The target is the sporulation-specific cell division protein SsgB from Pseudonocardia.

Target sequence: MNEIQTVLHPYPLTGGRVYPPMQVILTWRPTRPHEITLAAGRTSWVFARDLLAAGLDAPAGLGDVSILPDLAAEEERVELVLSAPSGRMALPLPVDALRTLLAATWDIVPAGAEARVWEAAWTDGMFPAGGAQ

Starting minibinder sequence: MRVTATLSDGTRATVDLDRLGFDDDEPVDYVVIRPSDPRDRRYRVILHARLADGRIERSTVDVERED

In silico complex, binder last:
């Protein structure tokens, strides 16, 4: 099974200021098909693949992660808003790269098929036991 | 290992799979699709480069990693 990694260099927005580009890495693993991991600097966030997909078309958010389409931009972008104890940061990310990420993950584990991967692993012992891992 | 693609405007975009692609003054966005099995050395890299007119160009390169 394939691991998908997307590397982006957005200009972060914090406190009304734009900062120099920062490397941001989104990772998807077929062993955890519900989850996207985002790494930025020394901090990472885990959020639902379905949340990312929903956020490309309409505002979506849960907990420390919000995804807001930027309808005013000349290029299609979303703001990925991340919260941590140190503050909030917005990462403007290109929709095209995020659609490419999602499409690649859906080719491996389609949307709505995550439970079937889990059930097969549970039965065969190929993935960790228990649904909450 | 480095992967290089030439875009339609003649721009070359280079990604270092071992070091995440900061080879030039302008970083290149990309997607890496790699096998979870470490014995499989095949990679697909999809490069996203912004053209001078603001459009995003994608270039796909299939590579085999040398160790």
């Amino acid at each position: 099974m394939n691991e998908i990694q997307t590397v982006l260099h957005p200009y972060p927005l914090t406190g009304g200021r734009v900062y120099p580009p920062m490397q941001v890495i989104l990772t998807w693993r077929p062993t955890r098909p519900h989850e996207i991991t985002l790494a930025a600097g020394r901090t990472s966030w885990v959020f639902a693949r379905d949340l990312l997909a929903a956020g490309l078309d309409a505002p979506a958010g849960l907990g420390d992660v919000s995804i807001l389409p930027d309808l005013a931009a000349e290029e299609e972008r979303v703001e990925l808003v991340l919260s941590a104890p140190s503050g909030r940061m917005a990462l403007p990310l290109p929709v095209d790269a995020l659609r490419t990420l999602l499409a690649a993950t859906w080719d491996i584990v389609p949307a709505g098929a995550e439970a079937r991967v889990w059930e097969a692993a549970w039965t065969d012992g190929m993935f960790p036991a228990g649904g909450a891992q | 290992m480095r992967v290089t693609a030439t875009l339609s405007d003649g721009t070359r975009a280079t990604v270092d799979l071992d070091r995440l692609g900061f080879d030039d003054d302008e970083p290149v966005d990309y997607v890496v699709i790699r096998p979870s099995d470490p014995r499989d050395r095949r990679y697909r890299v999809i490069l996203h480069a912004r053209l001078a007119d603001g459009r995003i160009e994608r270039s796909t390169v299939d590579v085999e990693r040398e160790d």

Every structure and binding effect described here comes from prediction, and none has been measured.

What happens when the binder takes the loop swap Asp29→Phe? The variant comes out far behind the parent sequence, the best design so far, in the prediction. Asp29 rests against the target's Leu8 and hydrogen bonds to both the backbone and side chain of His9. A phenyl ring cannot make those bonds, which may be why the variant finds no reliable placement.

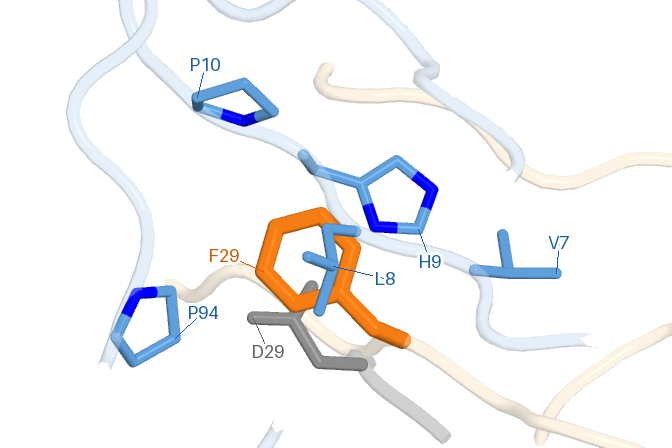
Asp29→Phe overlaid on the parent's pose near target Leu8 and His9, with the old side chain gray, the new one orange and target residues blue. Dashes in these pictures mark polar contacts in a single prediction; the text follows the consensus of the predictions, so the two can differ.

How does Arg34→Tyr fare in the binder's third strand? It ranks far worse. Arg34 pairs its backbone with the target's Glu3 and forms a salt bridge to it. Tyrosine lies against the target's Ile4 and Ala104 instead, and the binder shifts, gaining contacts with target Val7 while Pro27 and Asp29 give up part of their hold on the target's Leu8 and His9. The new packing seems a poor trade for the original alignment.

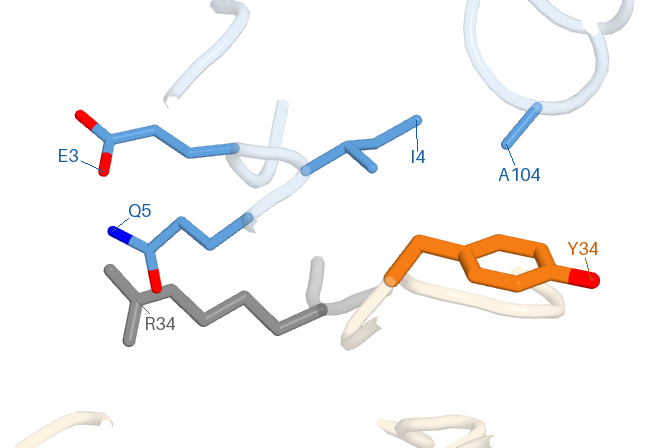
Arg34→Tyr beside the target's Glu3, Ile4 and Ala104.

What about Asp29→Ala together with Val31→Ala? The pair is predicted to bind far worse, and no dependable pose emerges. Alanine lacks Asp29's means of hydrogen bonding to the target's His9, and offers less surface than Val31 sets against the target's Thr6. Either loss could be responsible.

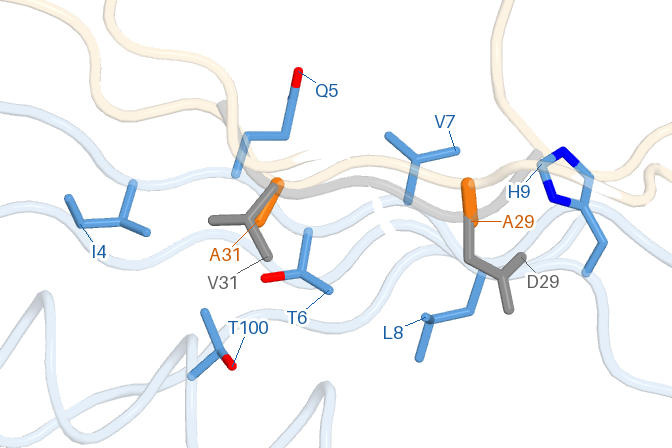
Asp29→Ala and Val31→Ala overlaid on the parent's pose near the target's Thr6, Leu8 and His9.

Does Asp37→Glu make a difference? It is far inferior by the score, with no convincing complex. This loop residue has no consistent contact with the target, and glutamate keeps its charge while adding just a methylene group. The contacts do not explain the result.

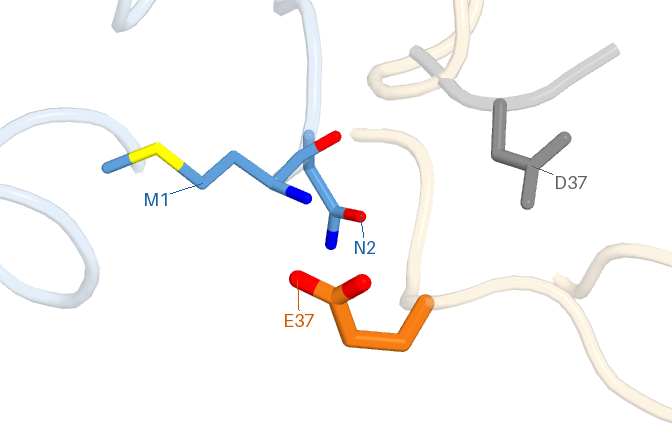
Asp37→Glu overlaid on the parent's pose near the target's Met1 and Asn2.

Where does Val31→Tyr leave the design? It falls far behind in the prediction, and its placement becomes uncertain. Val31 sits in the third strand, against the target's Thr6. A compact, branched side chain suits a strand, and tyrosine's ring may simply be too big for this spot.

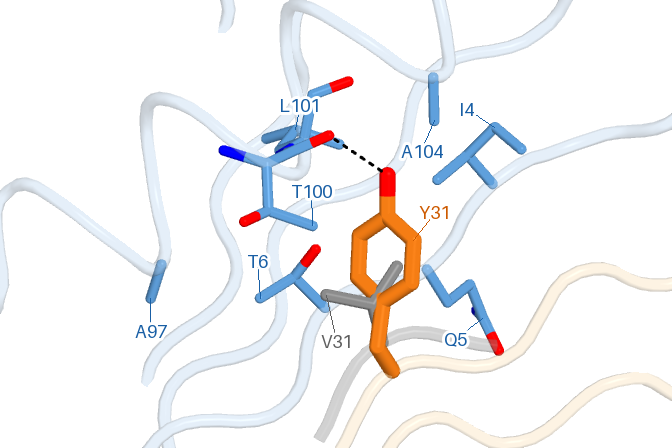
Val31→Tyr among the target's Ile4, Thr6, Ala97 and Thr100.

How do the neighboring loop swaps Ser36→Leu and Asp37→Ser perform? Together they rank far worse and yield no trustworthy pose. Ser36 pairs backbones with the target's Met1 and adds a further hydrogen bond to that backbone. Leucine has no hydroxyl to offer there, but changing Asp37 alone has already proved costly, so the blame cannot be assigned.

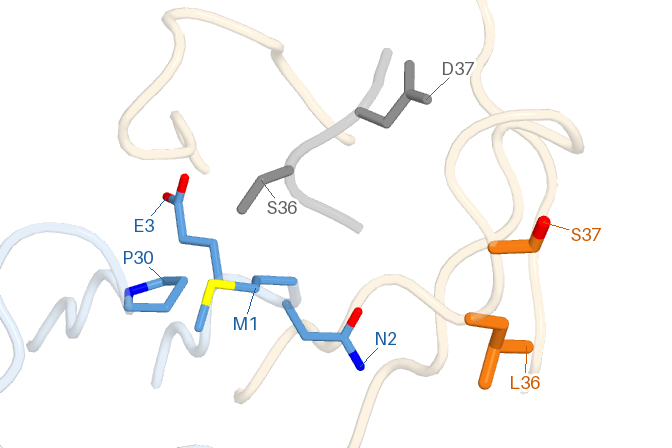
Ser36→Leu and Asp37→Ser overlaid on the parent's pose near the target's Met1, Asn2 and Glu3.

What comes of combining Pro27→Leu with Arg34→Leu? This variant is predicted to bind far worse, without settling into a credible position. Pro27 lies in a loop against the target's His9, and leucine would leave that loop more flexible. At position 34, leucine has no charge to attract the target's Glu3. The trial cannot separate these effects.

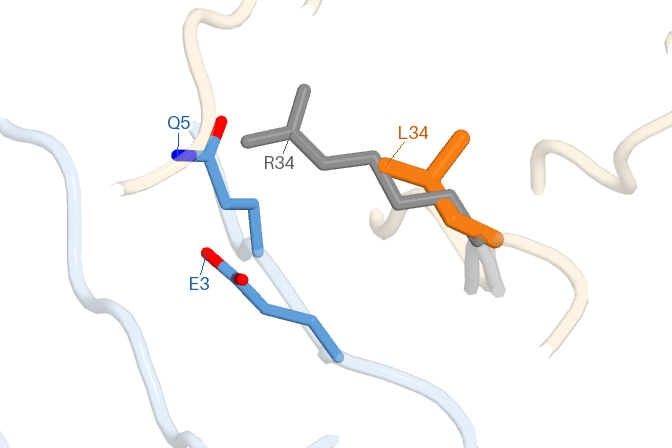
Arg34→Leu beside the target's Glu3 and Gln5.

And if Arg34→Tyr is paired with Arg58→Lys? The result is inferior by the score. Tyr34 again leaves the target's Glu3 for Ile4, and the binder slides, loosening the grip of Pro27 and Asp29. In the fifth strand, Arg58's salt bridge to the target's Asp96 disappears, as the shorter lysine finds no lasting partner despite its charge. Why the setback is smaller than with Tyr34 alone is unclear from the contacts.

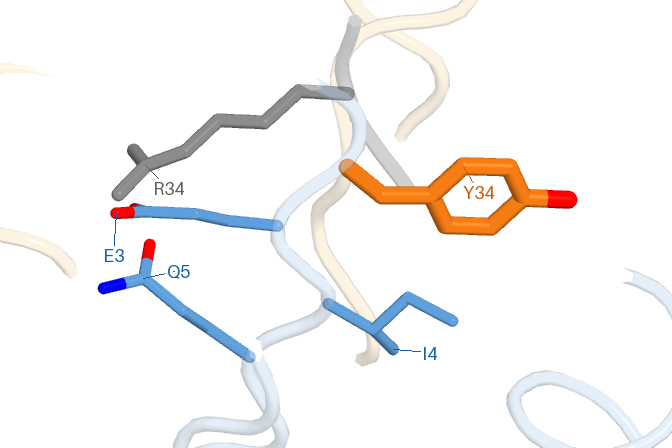
Arg34→Tyr near the target's Glu3, Ile4 and Gln5.

What does Pro27→Ile do on its own? It comes out far behind in the prediction, with no well-defined binding position. Isoleucine is also nonpolar and could in principle touch the target's His9 as proline does. That suggests proline's real contribution is its ring, which restrains the loop leading into Asp29.

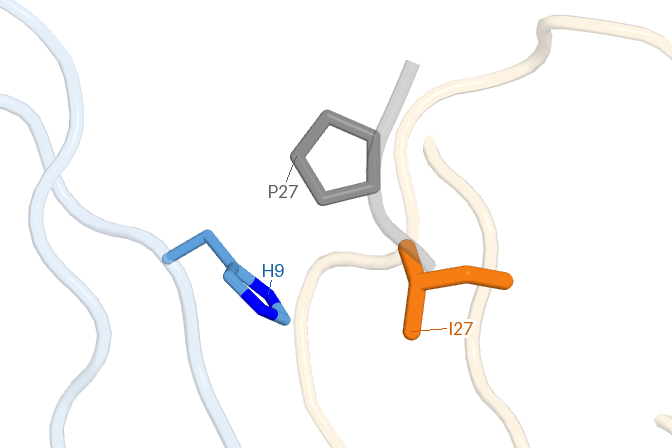
Pro27→Ile overlaid on the parent's pose next to the target's His9.

How does the binder respond to Asp29→Gly plus Ile33→Leu? It ranks far worse, and the complex is no longer predicted reliably. Glycine removes the side chain that reaches the target's Leu8 and His9. Leucine reshapes a strand residue that nestles against the target's Asn2, Ile4 and Ala104. The earlier trials make position 29 a suspect, though leucine is not tested separately.

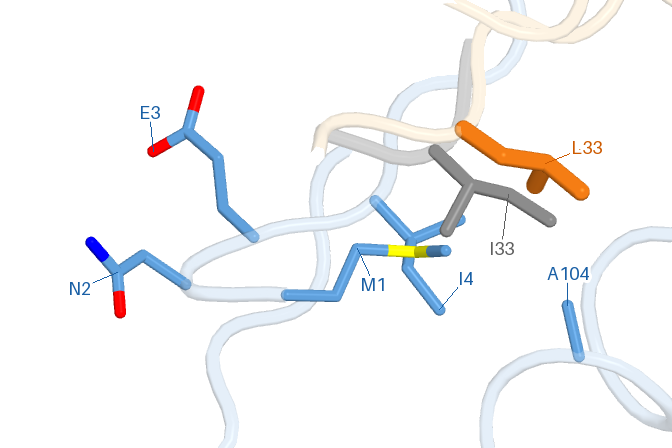
Ile33→Leu among the target's Asn2, Ile4 and Ala104.

What is the effect of Leu20→Asn? It comes out ahead in the prediction and becomes the new parent sequence. Leu20, in a loop, touches the target's Gln23 and hydrogen bonds to it through the backbone, whereas asparagine lies against the target's Val7. Meanwhile the binder's Val31 picks up packing with target Thr100, and His48 loses it. Dropping the bulky leucine may let the binder settle more comfortably, but no single contact clearly explains the gain.

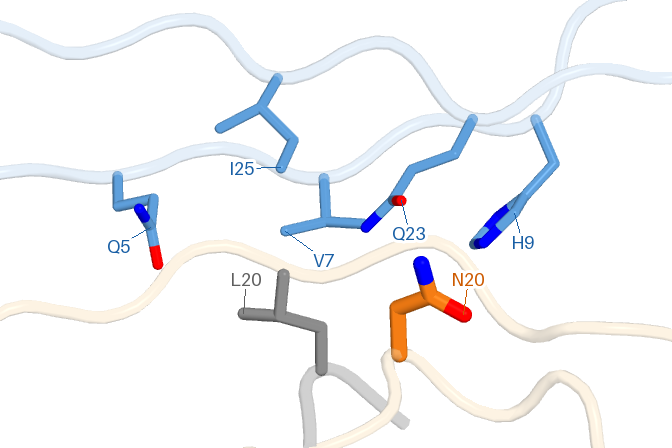
Leu20→Asn near the target's Val7, His9 and Gln23.

With Asn20 in place, how do Pro27→Asp and Pro35→Asp fare? They are far inferior by the score, leaving the pose unresolved. Pro27 contacts the target's His9, while Pro35, at the end of the third strand, only grazes the target's Met1 and Asn2. Both swaps exchange a rigid ring for a negative charge, and position 35 lies near the target's acidic Glu3. Added flexibility, repulsion or both could be at work.

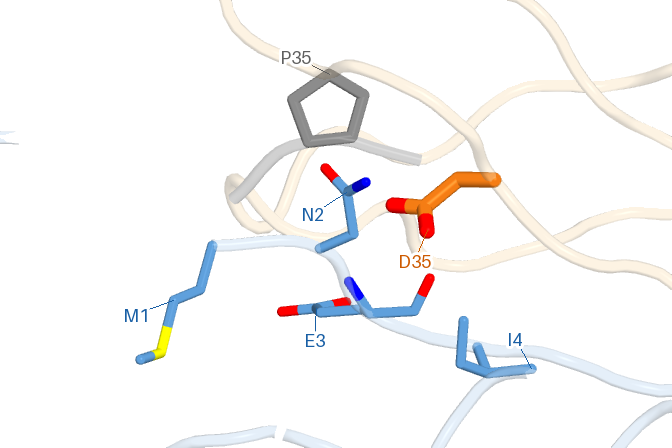
Pro35→Asp overlaid on the parent's pose near the target's Met1, Asn2 and Glu3.

What does Asp29→Phe do in this parent sequence? It is again predicted to bind far worse, with no reliable placement. Aspartate still touches the target's Leu8 and hydrogen bonds to His9 in the parent. Seeing the same outcome in both backgrounds strengthens the case that nonpolar bulk cannot replace those bonds.

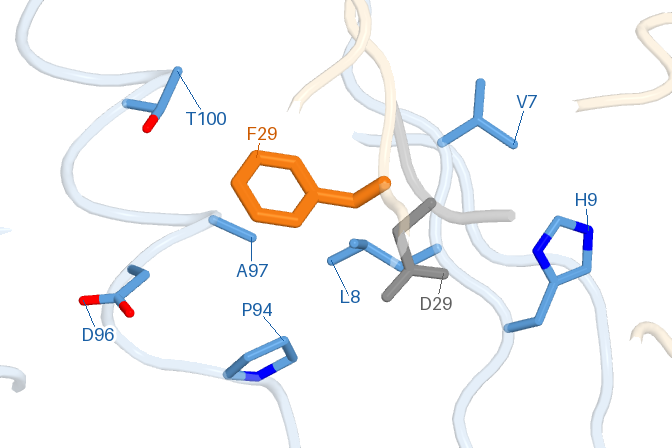
Asp29→Phe near the target's Val7, Leu8 and His9.

What follows from Phe22→Arg with Arg58→Asp? The variant ranks worse. Loop residue Phe22 only skims the target's His9 and Gln23, and arginine likewise just skims Pro21 and Gln23. Asp58 loses the salt bridge to the target's Asp96 and hardly reaches Thr100. The binder's His48 regains packing on the target's helix, but Val31, Ile33 and Ile46 lose theirs. Reversing the charge near target Asp96 is a plausible cause, although it is not isolated.

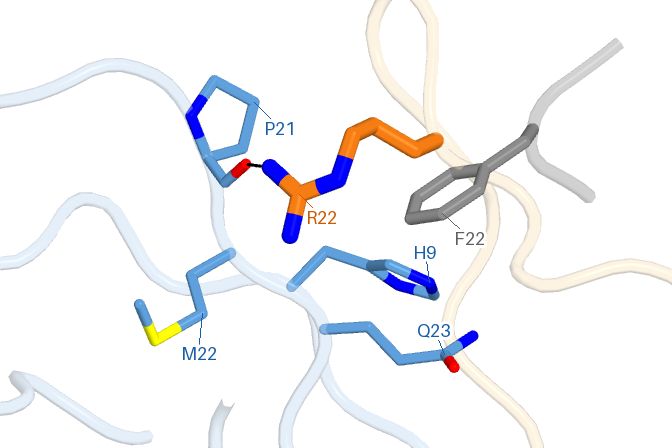
Phe22→Arg near the target's His9, Pro21 and Gln23.

How about Asp29→Arg alongside Arg34→His? The combination lands far behind in the prediction and lacks a convincing pose. A long, positive side chain replaces the short acid that bonds to the target's His9. At the strand's other end, histidine is shorter than arginine and mostly neutral, so it is a poor stand-in for the salt bridge to the target's Glu3. Both may contribute.

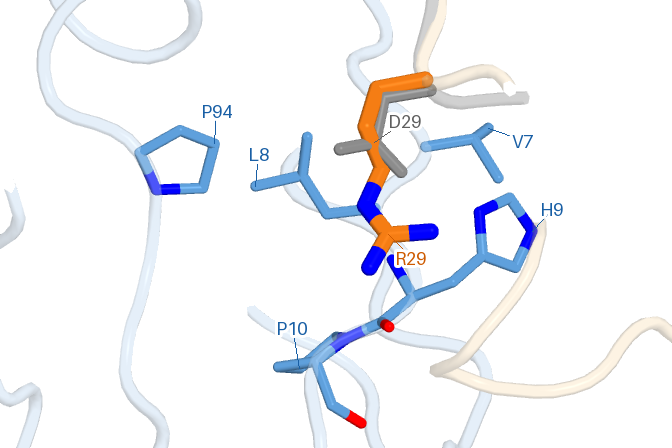
Asp29→Arg overlaid on the parent's pose near the target's Leu8 and His9.

What do Asn20→Pro and Val31→Thr do together? They are superior by the score, and both pass into the parent sequence. Threonine keeps valine's branched shape but trades packing on the target's Thr6 and Thr100 for a hydrogen bond to Thr6. Proline gives up the contact with target Val7 and only brushes Gln23, though it may stiffen its loop. Elsewhere, the binder's Ile33 leaves target Ala104, and His48 packs against target Thr100 while losing its hydrogen bond there and its contact with Asp96. The new bond to Thr6 is an appealing explanation, but neither swap is tested alone.

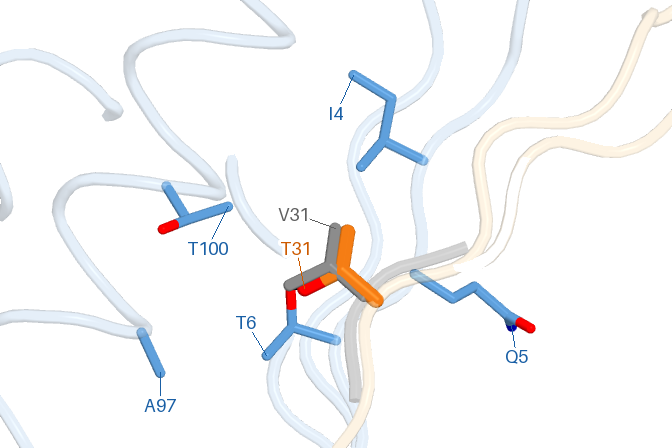
Val31→Thr near the target's Ile4, Thr6 and Thr100.

How does Val32→Asn compare with this parent sequence? It is predicted to bind worse. Both residues make the same backbone pairing with the target's Gln5, so the contacts show no cause. Asparagine is generally less at home in a strand than valine, and may make the binder's pairing edge less stable.

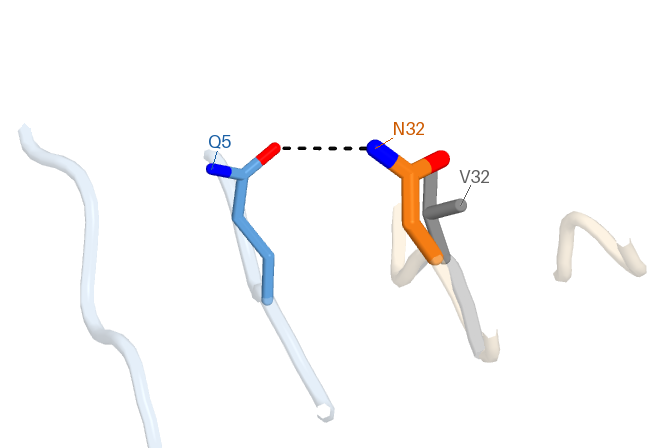
Val32→Asn beside the target's Gln5.

What happens with Ile33→Tyr and His48→Phe? The pair ranks better and is carried forward. Tyr33 keeps isoleucine's contacts with the target's Asn2 and Ile4 and also reaches Ala104. In the fourth strand, Phe48 covers the target's Ala97 and Thr100, as histidine does, and extends to Asp96. The binder's Val32 now packs against target Gln5, Arg34 hydrogen bonds to that same residue, and Arg58 hydrogen bonds to target Thr100. The larger rings probably fit more snugly against the target's helix, though the credit cannot be divided between them.

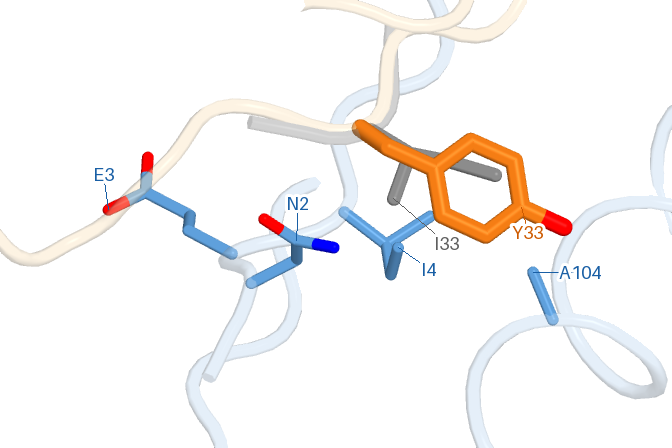
Ile33→Tyr among the target's Asn2, Ile4 and Ala104.

That makes the design carrying Pro20, Thr31, Tyr33 and Phe48 the best overall. It is predicted to bind far better than the starting minibinder, and its interface is modelled with confidence.

Final sequence: MRVTATLSDGTRATVDLDRPGFDDDEPVDYTVYRPSDPRDRRYRVILFARLADGRIERSTVDVERED

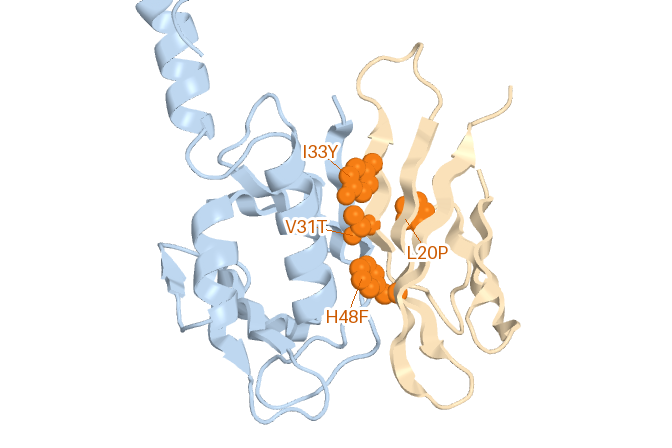
The whole final complex, with the target pale blue, the binder pale orange and the side chains that differ from the start as orange spheres.

For this target, the predictions favor a binder that runs a strand alongside the target's first residues, with the backbones of binder positions 30, 32, 34 and 36 paired to the target's Val7, Gln5, Glu3 and Met1. Along that strand they favor a small, branched residue at 31, where threonine can bond to target Thr6, a strand-forming valine at 32, and arginine at 34, near target Glu3 and Gln5. Just before the strand, a rigid Pro27 and a short, hydrogen-bonding Asp29 hold the target's His9.

Against the target's helix, from Asp96 to Ala104, the predictions favor aromatic rings at binder positions 33 and 48, tested only as a pair, with Ile46 touching target Thr100 and Arg58 bridging to target Asp96. Binder position 20 needs little direct contact and does well with asparagine or, alongside Thr31, proline. The changes to avoid are replacing Pro27, Asp29 or Arg34, putting a large ring at 31 or asparagine at 32, and probably placing a negative charge at 58. The loop at Ser36 and Asp37 is also best left alone, since even a conservative swap there is predicted to be costly.